Scientist: What surface does the binder cover on this target, the ligand-binding domain of an AsnC/Lrp transcription regulator from unclassified Candidatus Bathyarchaeota?

Colleague: It covers a stretch of β-strands and a short loop, rich in tyrosines and aliphatic side chains. All structures and binding outcomes here are computational predictions, not experimental measurements.

Scientist: The target sequence is: MVSIAYILINMDIGKGSVLTEALKEIPEIKELYNVYGIYDYVVRVEAETIDQLKYIIAKKIRPLNHIKSTLTMIAIE

The starting binder, a nanobody, is: QVQLVESGGGLVQAGGSLRLSCAASGITSSLLLMGWYRQAPGKERELVAGILIRYGVKYYADSVKGRFTISRDNAKNTVYLQMNSLKPEDTAVYYCAAIFIGEGAYEYWGQGTQVTVSS

A model of the two together, with the target as the first chain:
Amino acid sequence: MVSIAYILINMDIGKGSVLTEALKEIPEIKELYNVYGIYDYVVRVEAETIDQLKYIIAKKIRPLNHIKSTLTMIAIE
Amino acid sequence: QVQLVESGGGLVQAGGSLRLSCAASGITSSLLLMGWYRQAPGKERELVAGILIRYGVKYYADSVKGRFTISRDNAKNTVYLQMNSLKPEDTAVYYCAAIFIGEGAYEYWGQGTQVTVSS
Repeated sequence: MVSIAYILINMDIGKGSVLTEALKEIPEIKELYNVYGIYDYVVRVEAETIDQLKYIIAKKIRPLNHIKSTLTMIAIE
Repeated sequence: QVQLVESGGGLVQAGGSLRLSCAASGITSSLLLMGWYRQAPGKERELVAGILIRYGVKYYADSVKGRFTISRDNAKNTVYLQMNSLKPEDTAVYYCAAIFIGEGAYEYWGQGTQVTVSS
């Protein structure tokens, strides 16, 4: 049983390598893609429960330096 | 070539409805997300509604919740935006957008369709 979220991330200009390395250190991020467009990254986050998923997003991802904005879509299967 | 073609825009009275369509063609990669952005004169482009194609999970901006409905026809790689109870502040160019996953993620845009809501 897996709770899934996709997060679209905009970042501060010129900080892509720093943010990328920080995101790679988060084990619940199972896929990380550089996006060529308005957003800078798309990440897939997986957790056992929705509460754990929300915790990871709020406590591990959103506090990261250099994130300008995010859009989160939670997929529940 | 991925191409996104919007249709369904136009002029409508406040309280009216419009249905936008966006057909995606030329797909050679996994389609992750399709959605609708809008941009009013002098404002930044904002995401209005989106759908994770594989999962059917939908997103709506707070300003349109309860009034707009995004839906899909996966057989045609087409998404729709049903816009009800339209307000003058909904006036904007509406852009279809899609994110495809292959070796990387690529975001594609349509040319936009004008929606004008008069009071």

How do they meet?

Colleague: Numbering runs sequentially along each chain, without an antibody scheme. The binder's CDR3 pairs backbone to backbone with target Asn34 and Tyr36, while CDR1 and CDR2 cover the area around target Tyr6, Met73 and Ala75. Framework residues add contacts. Each design is compared with the template, meaning the best design so far.

Scientist: What does p.Ile101Leu do in CDR3?

Colleague: By the model, binding is about as likely as before. Both isomers rest against target Tyr33, so moving the branch seems to matter little here. The starting design remains the template.

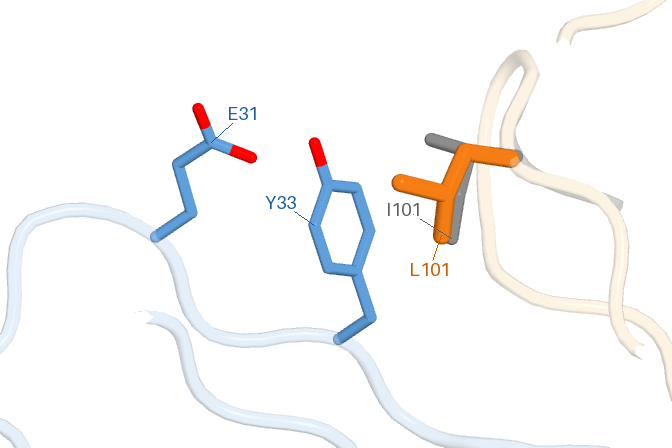
The p.Ile101Leu replacement near target Glu31 and Tyr33, with the old side chain gray, the new one orange and target residues blue. Throughout, dashed lines are the polar contacts of just the one model drawn; the text follows the consensus of the predictions, so the two can differ.

Scientist: And p.Leu32Ile + p.Tyr55Phe, in CDR1 and CDR2?

Colleague: That design is less likely to bind, by the model, and is dropped. In the template both residues touch target Tyr6, and binder Tyr55 also contacts target Ala75 and hydrogen-bonds to Arg44. Phenylalanine lacks the hydroxyl for that bond, but the variant has no reliable pose, and either replacement could be responsible.

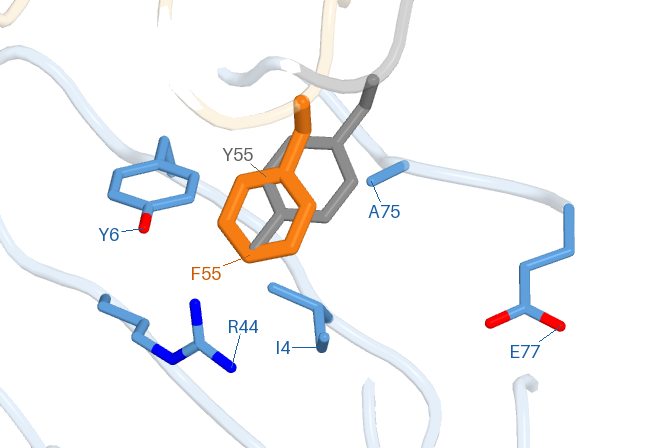
The p.Tyr55Phe replacement among target Ile4, Tyr6, Arg44, Ala75 and Glu77.

Scientist: How about p.Val57Phe + p.Ile101Met, in CDR2 and CDR3?

Colleague: The model makes binding less likely, so the template stays. Binder Val57 lies against target Ala75, and binder Ile101 against target Tyr33. A phenyl ring might crowd the strand, or methionine might be too flexible, but the new pose is too uncertain to say.

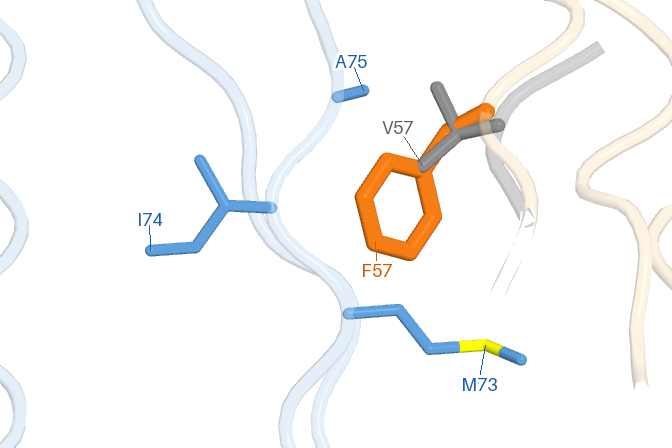
The p.Val57Phe replacement beside target Met73, Ile74 and Ala75.

Scientist: What about p.Ile101Val?

Colleague: The predicted likelihood of binding is essentially unchanged, and we keep the template. The shorter valine still reaches target Tyr33. Nearby, binder Ala105 loses its backbone hydrogen bonds to target Asn34 and Tyr36, and binder Tyr106 leaves target Tyr36, though without an evident cost.

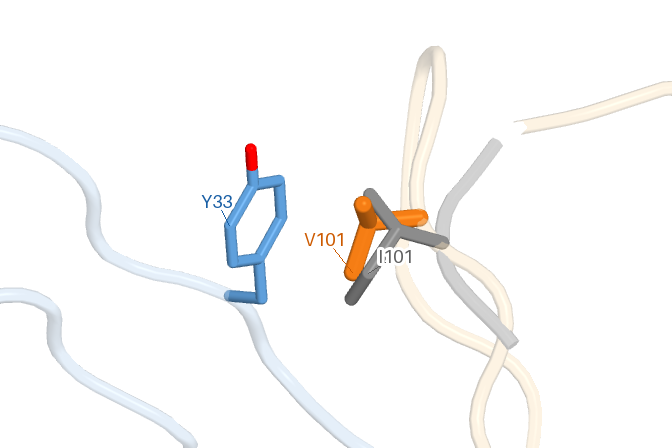
The p.Ile101Val replacement beside target Tyr33.

Scientist: What happens with p.Glu107Met, further along CDR3?

Colleague: It is more likely to bind, by the model, and becomes the template. The glutamate touches target Gly37 and hydrogen-bonds to the backbones of Tyr36 and Ile38. Methionine gives up the Ile38 bond, keeps the backbone pairing with Tyr36, and lies across Gly37, Ile38 and Tyr39. Target Tyr39 also gains a hydrogen bond from binder Tyr37 and a contact with binder Ile99. A flexible, nonpolar chain probably suits this hydrophobic loop better than a charge does.

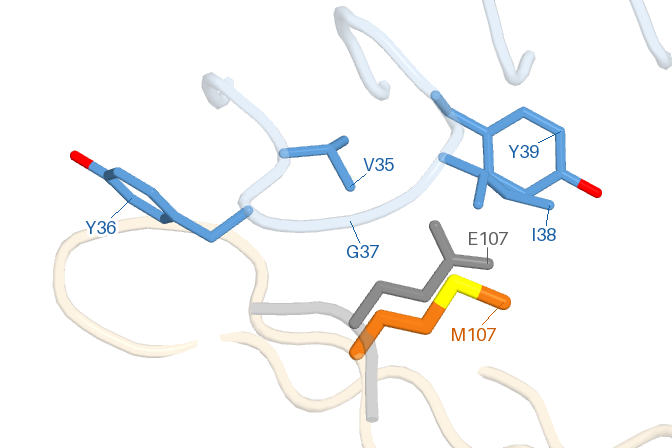
The p.Glu107Met replacement along target Val35, Tyr36, Gly37, Ile38 and Tyr39.

Scientist: How does p.Val57Leu + p.Ala105Gly fare?

Colleague: Binding becomes far less likely in the model, and the pair is discarded. Binder Val57 touches target Ile74 and Ala75, while binder Ala105 sits against target Val35 and pairs with the backbones of Asn34 and Tyr36. Glycine could loosen that pairing, and leucine could be too bulky. With no dependable pose, both remain guesses.

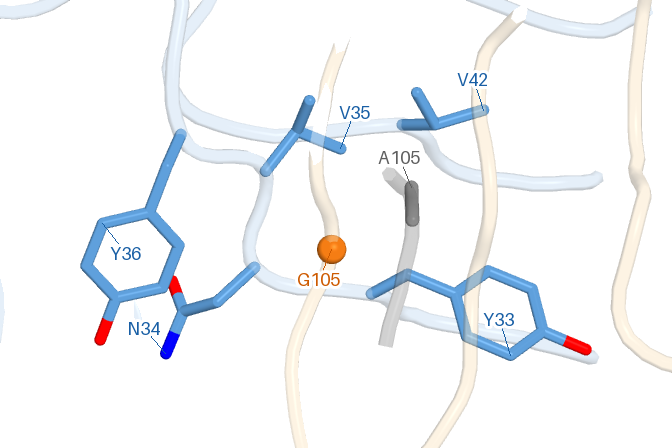
The p.Ala105Gly replacement near target Tyr33, Asn34, Val35, Tyr36 and Val42.

Scientist: And p.Ile53Val + p.Ile101Leu, in CDR2 and CDR3?

Colleague: The model finds this design more likely to bind, so both replacements enter the template. Binder position 53 has no consistent target contact before or after, and position 101 still meets target Tyr33. What is new is that binder Tyr55 touches and hydrogen-bonds to target Glu77. Since Leu101 alone was neutral earlier, Val53 may subtly reshape CDR2, but it isn't tested by itself.

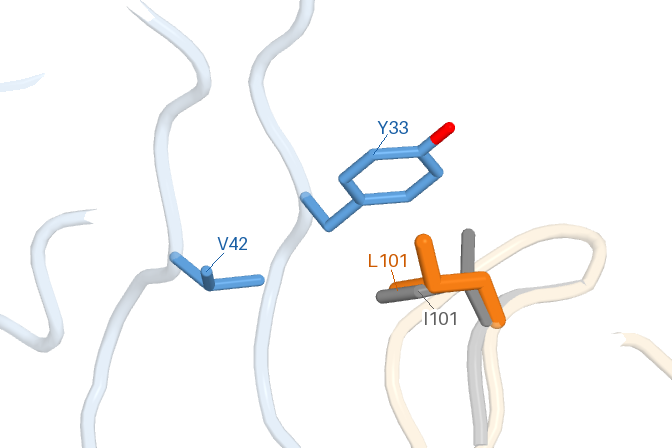
The p.Ile101Leu replacement near target Tyr33 and Val42.

Scientist: What comes of p.Leu32Val + p.Tyr55Arg?

Colleague: It is much less likely to bind, by the model, and isn't kept. The template's Leu32 touches target Tyr6, and its Tyr55 nestles among target Ile4, Tyr6, Ala75 and Glu77, hydrogen-bonding to Arg44 and Glu77. Arginine would bring a positive charge near target Arg44, and valine shortens the reach toward Tyr6. Either might hurt, but the model cannot place the variant with confidence.

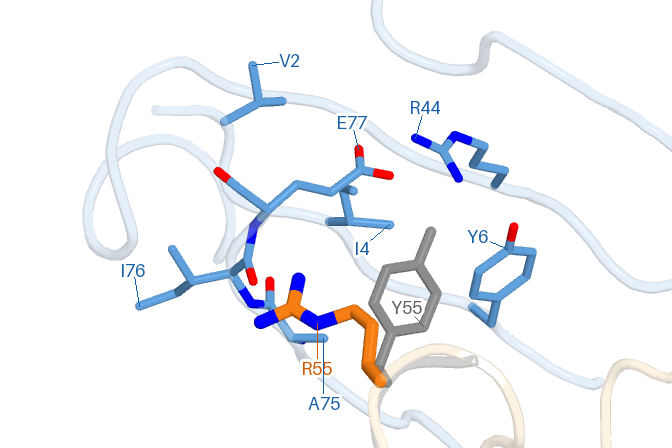
The p.Tyr55Arg replacement, laid onto the template's pose, among target Val2, Ile4, Tyr6, Arg44, Ala75, Ile76 and Glu77.

Scientist: What of p.Tyr55Leu + p.Tyr59Phe, both in CDR2?

Colleague: The modelled chance of binding falls sharply, and the template stands. Leucine offers neither the ring nor the hydrogen bonds of binder Tyr55. Phenylalanine keeps the ring that binder Tyr59 sets against target Leu71 and Met73, so I suspect position 55 more, although no trustworthy pose emerges to support that.

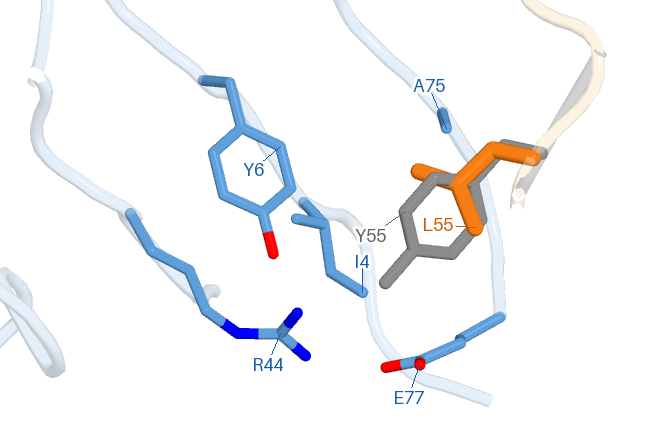
The p.Tyr55Leu replacement, laid onto the template's pose, among target Ile4, Tyr6, Arg44, Ala75 and Glu77.

Scientist: What does p.Gly102Ala do in CDR3?

Colleague: The model rates it less likely to bind, so glycine stays. Either residue only grazes target Tyr33. Elsewhere, binder Leu33 loses target Met73, and binder Tyr55 loses its hydrogen bond to target Glu77. The local contacts don't explain this; perhaps the loop needs a backbone shape that glycine adopts more easily.

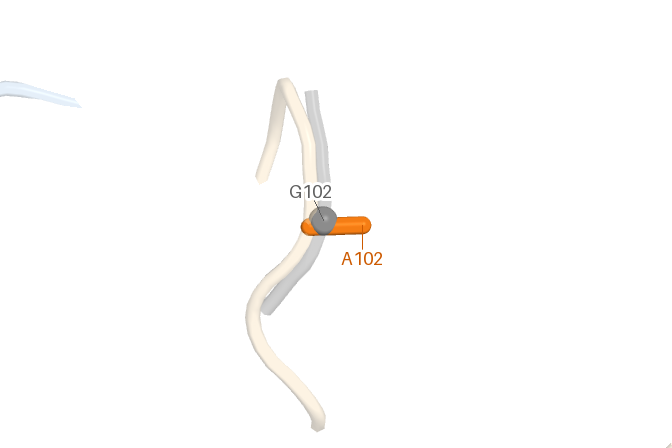
The p.Gly102Ala replacement, with no target residue close enough to be drawn.

Scientist: And p.Met107Ile?

Colleague: That makes it far less likely to bind, by the model, and methionine is retained. Isoleucine touches target Val35 and Tyr39, but loses Gly37, Ile38 and the backbone bond to Tyr36. Binder Tyr55's bond to target Glu77 goes too. Being nonpolar is apparently not enough: the long, unbranched chain seems to fit this loop better.

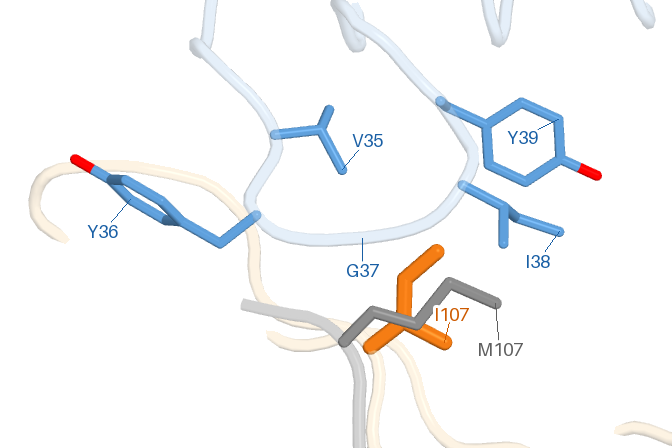
The p.Met107Ile replacement along target Val35, Tyr36, Gly37, Ile38 and Tyr39.

Scientist: How does p.Leu101Ile + p.Gly104Phe turn out, with both in CDR3?

Colleague: Predicted binding is much less likely, and neither is kept. Binder position 101 still touches target Tyr33. Where binder Gly104 just brushes target Tyr33 and Asn34, phenylalanine leans on Tyr36. Binder Leu52 gains target Ala75, while binder Tyr55 leaves target Glu77. The added ring may distort CDR3 despite its new contact, though the two replacements can't be separated.

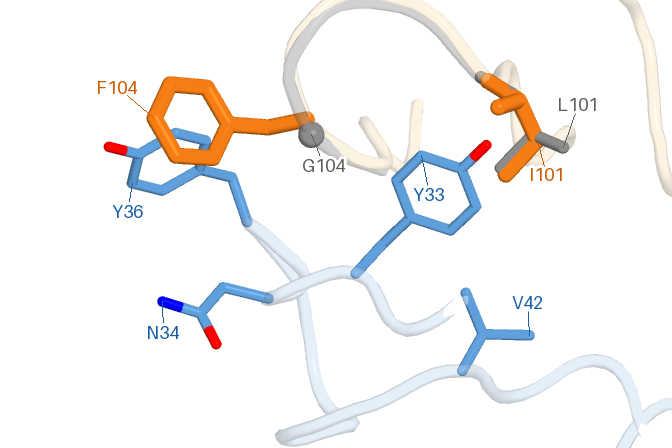
The p.Leu101Ile + p.Gly104Phe replacements near target Tyr33, Asn34, Tyr36 and Val42.

Scientist: And p.Leu101Ala + p.Gly104Phe?

Colleague: This too is far less likely to bind, by the model, leaving the template unchanged. Alanine removes most of the side chain that meets target Tyr33, and there is no settled pose to inspect. Binder Phe104 is common to both designs, which casts suspicion on it without isolating it.

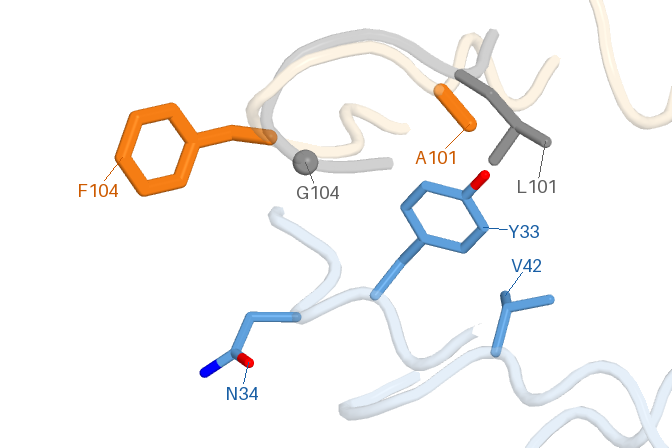
The p.Leu101Ala + p.Gly104Phe replacements near target Tyr33, Asn34 and Val42.

Scientist: What about p.Tyr55Glu + p.Leu101Val?

Colleague: The model puts binding as far less likely, and the pair is set aside. Glutamate loses target Glu77 but keeps Ile4, Tyr6 and Ala75, hydrogen-bonds to Tyr6 and forms a salt bridge with Arg44. Valine still meets target Tyr33, which binder Ala105 now touches too, and binder Arg54 gains a salt bridge to target Glu31. However, binder Tyr37 loses its contact with target Ile38 and its bond to Tyr39, and binder Ala105 its bond to target Asn34. New salt bridges evidently don't guarantee a gain.

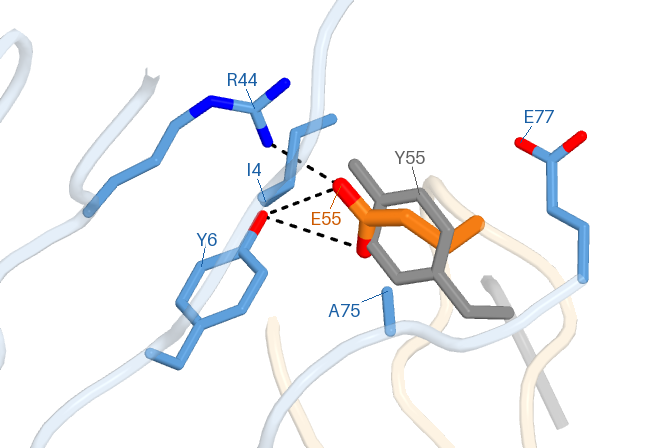
The p.Tyr55Glu replacement among target Ile4, Tyr6, Arg44, Ala75 and Glu77.

Scientist: What is the effect of p.Leu33Ala in CDR1?

Colleague: The design is much less likely to bind, by the model, so leucine stays. Binder Leu33 rests on target Met73, whereas alanine makes no lasting contact, and binder Tyr55's bond to target Glu77 disappears. The shorter side chain probably leaves a gap in the hydrophobic packing.

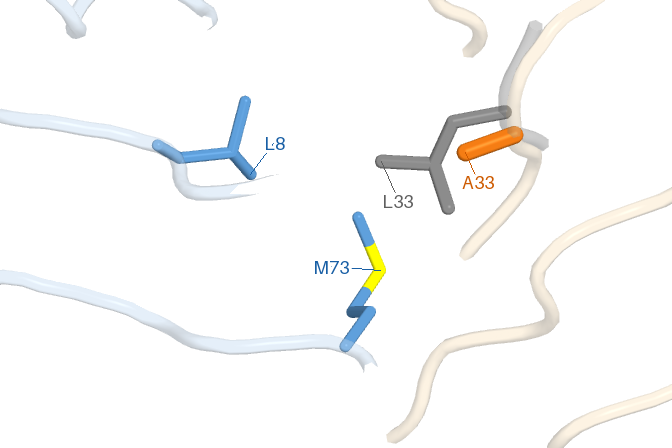
The p.Leu33Ala replacement near target Leu8 and Met73.

Scientist: And p.Leu101Val alone?

Colleague: By the model, binding is far less likely, and Leu101 remains. Valine still touches target Tyr33, and only binder Tyr55's bond to target Glu77 is lost, which hardly explains so large a drop. Valine was tolerated in the starting design, so its effect seems to depend on the surrounding sequence. It could also account for the result with p.Tyr55Glu + p.Leu101Val.

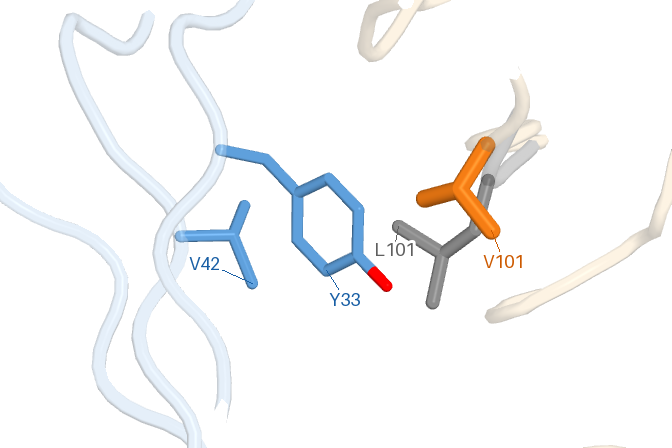
The p.Leu101Val replacement near target Tyr33 and Val42.

Scientist: What does p.Ser30Asn + p.Val57Ser give, in CDR1 and CDR2?

Colleague: It gives a design more likely to bind, by the model, and a new template. Binder position 30 makes no steady contact either way. Where valine only rests against target Ala75, serine hydrogen-bonds to the backbones of Ile74 and Ala75, and binder Leu52 gains Ala75 too. A small hydroxyl plausibly suits this exposed backbone, though Asn30 may contribute. Binder Tyr55 leaves target Glu77, so that contact appears dispensable.

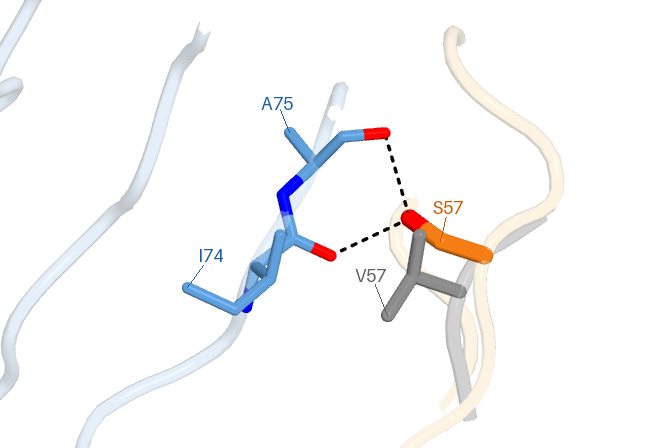
The p.Val57Ser replacement beside target Ile74 and Ala75.

Scientist: Which design is best overall?

Colleague: That one, carrying p.Ser30Asn + p.Ile53Val + p.Val57Ser + p.Ile101Leu + p.Glu107Met. By the model, it is far more likely to bind than the starting design, and its interface is confidently predicted. Its sequence is: QVQLVESGGGLVQAGGSLRLSCAASGITSNLLLMGWYRQAPGKERELVAGILVRYGSKYYADSVKGRFTISRDNAKNTVYLQMNSLKPEDTAVYYCAAIFLGEGAYMYWGQGTQVTVSS

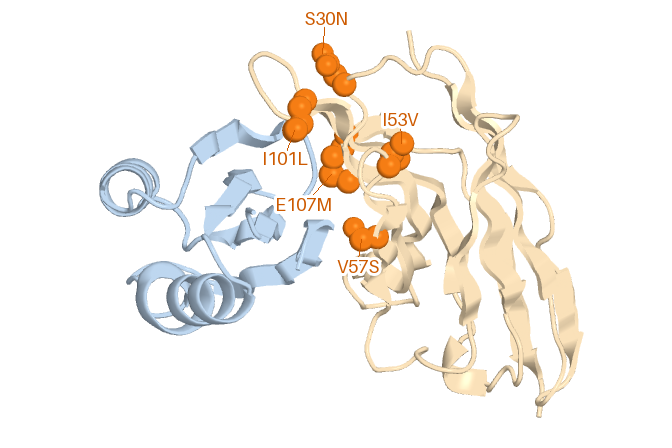
The whole final complex, with the target pale blue, the binder pale orange and side chains that differ from the start as orange spheres.

Scientist: So what does this target want from a binder?

Colleague: The predictions favor hydrophobic coverage combined with hydrogen bonds to the target's backbone. In CDR3, that means Ala105 paired with target Asn34 and Tyr36, Leu101 against target Tyr33, and a long, unbranched methionine at 107 across the target's Gly37 to Tyr39 loop. Binder Tyr37 and Trp109 also cover that loop.

Across the other strands, they favor binder Leu33 on target Met73, with binder Leu32, Leu47, Leu52 and Tyr59 completing the packing on target Tyr6, Leu71 and Met73. Binder Tyr55 offers a ring and a hydroxyl to target Tyr6 and Arg44, and a small polar residue at 57 suits the backbone of target Ile74 and Ala75.

They argue against trimming binder Leu33 or Leu101, putting isoleucine or glutamate at 107, and replacing Gly102 with alanine. Replacing Tyr55 or Ala105, or adding bulk at 57 or 104, also looks unfavorable, though that evidence comes only from paired replacements.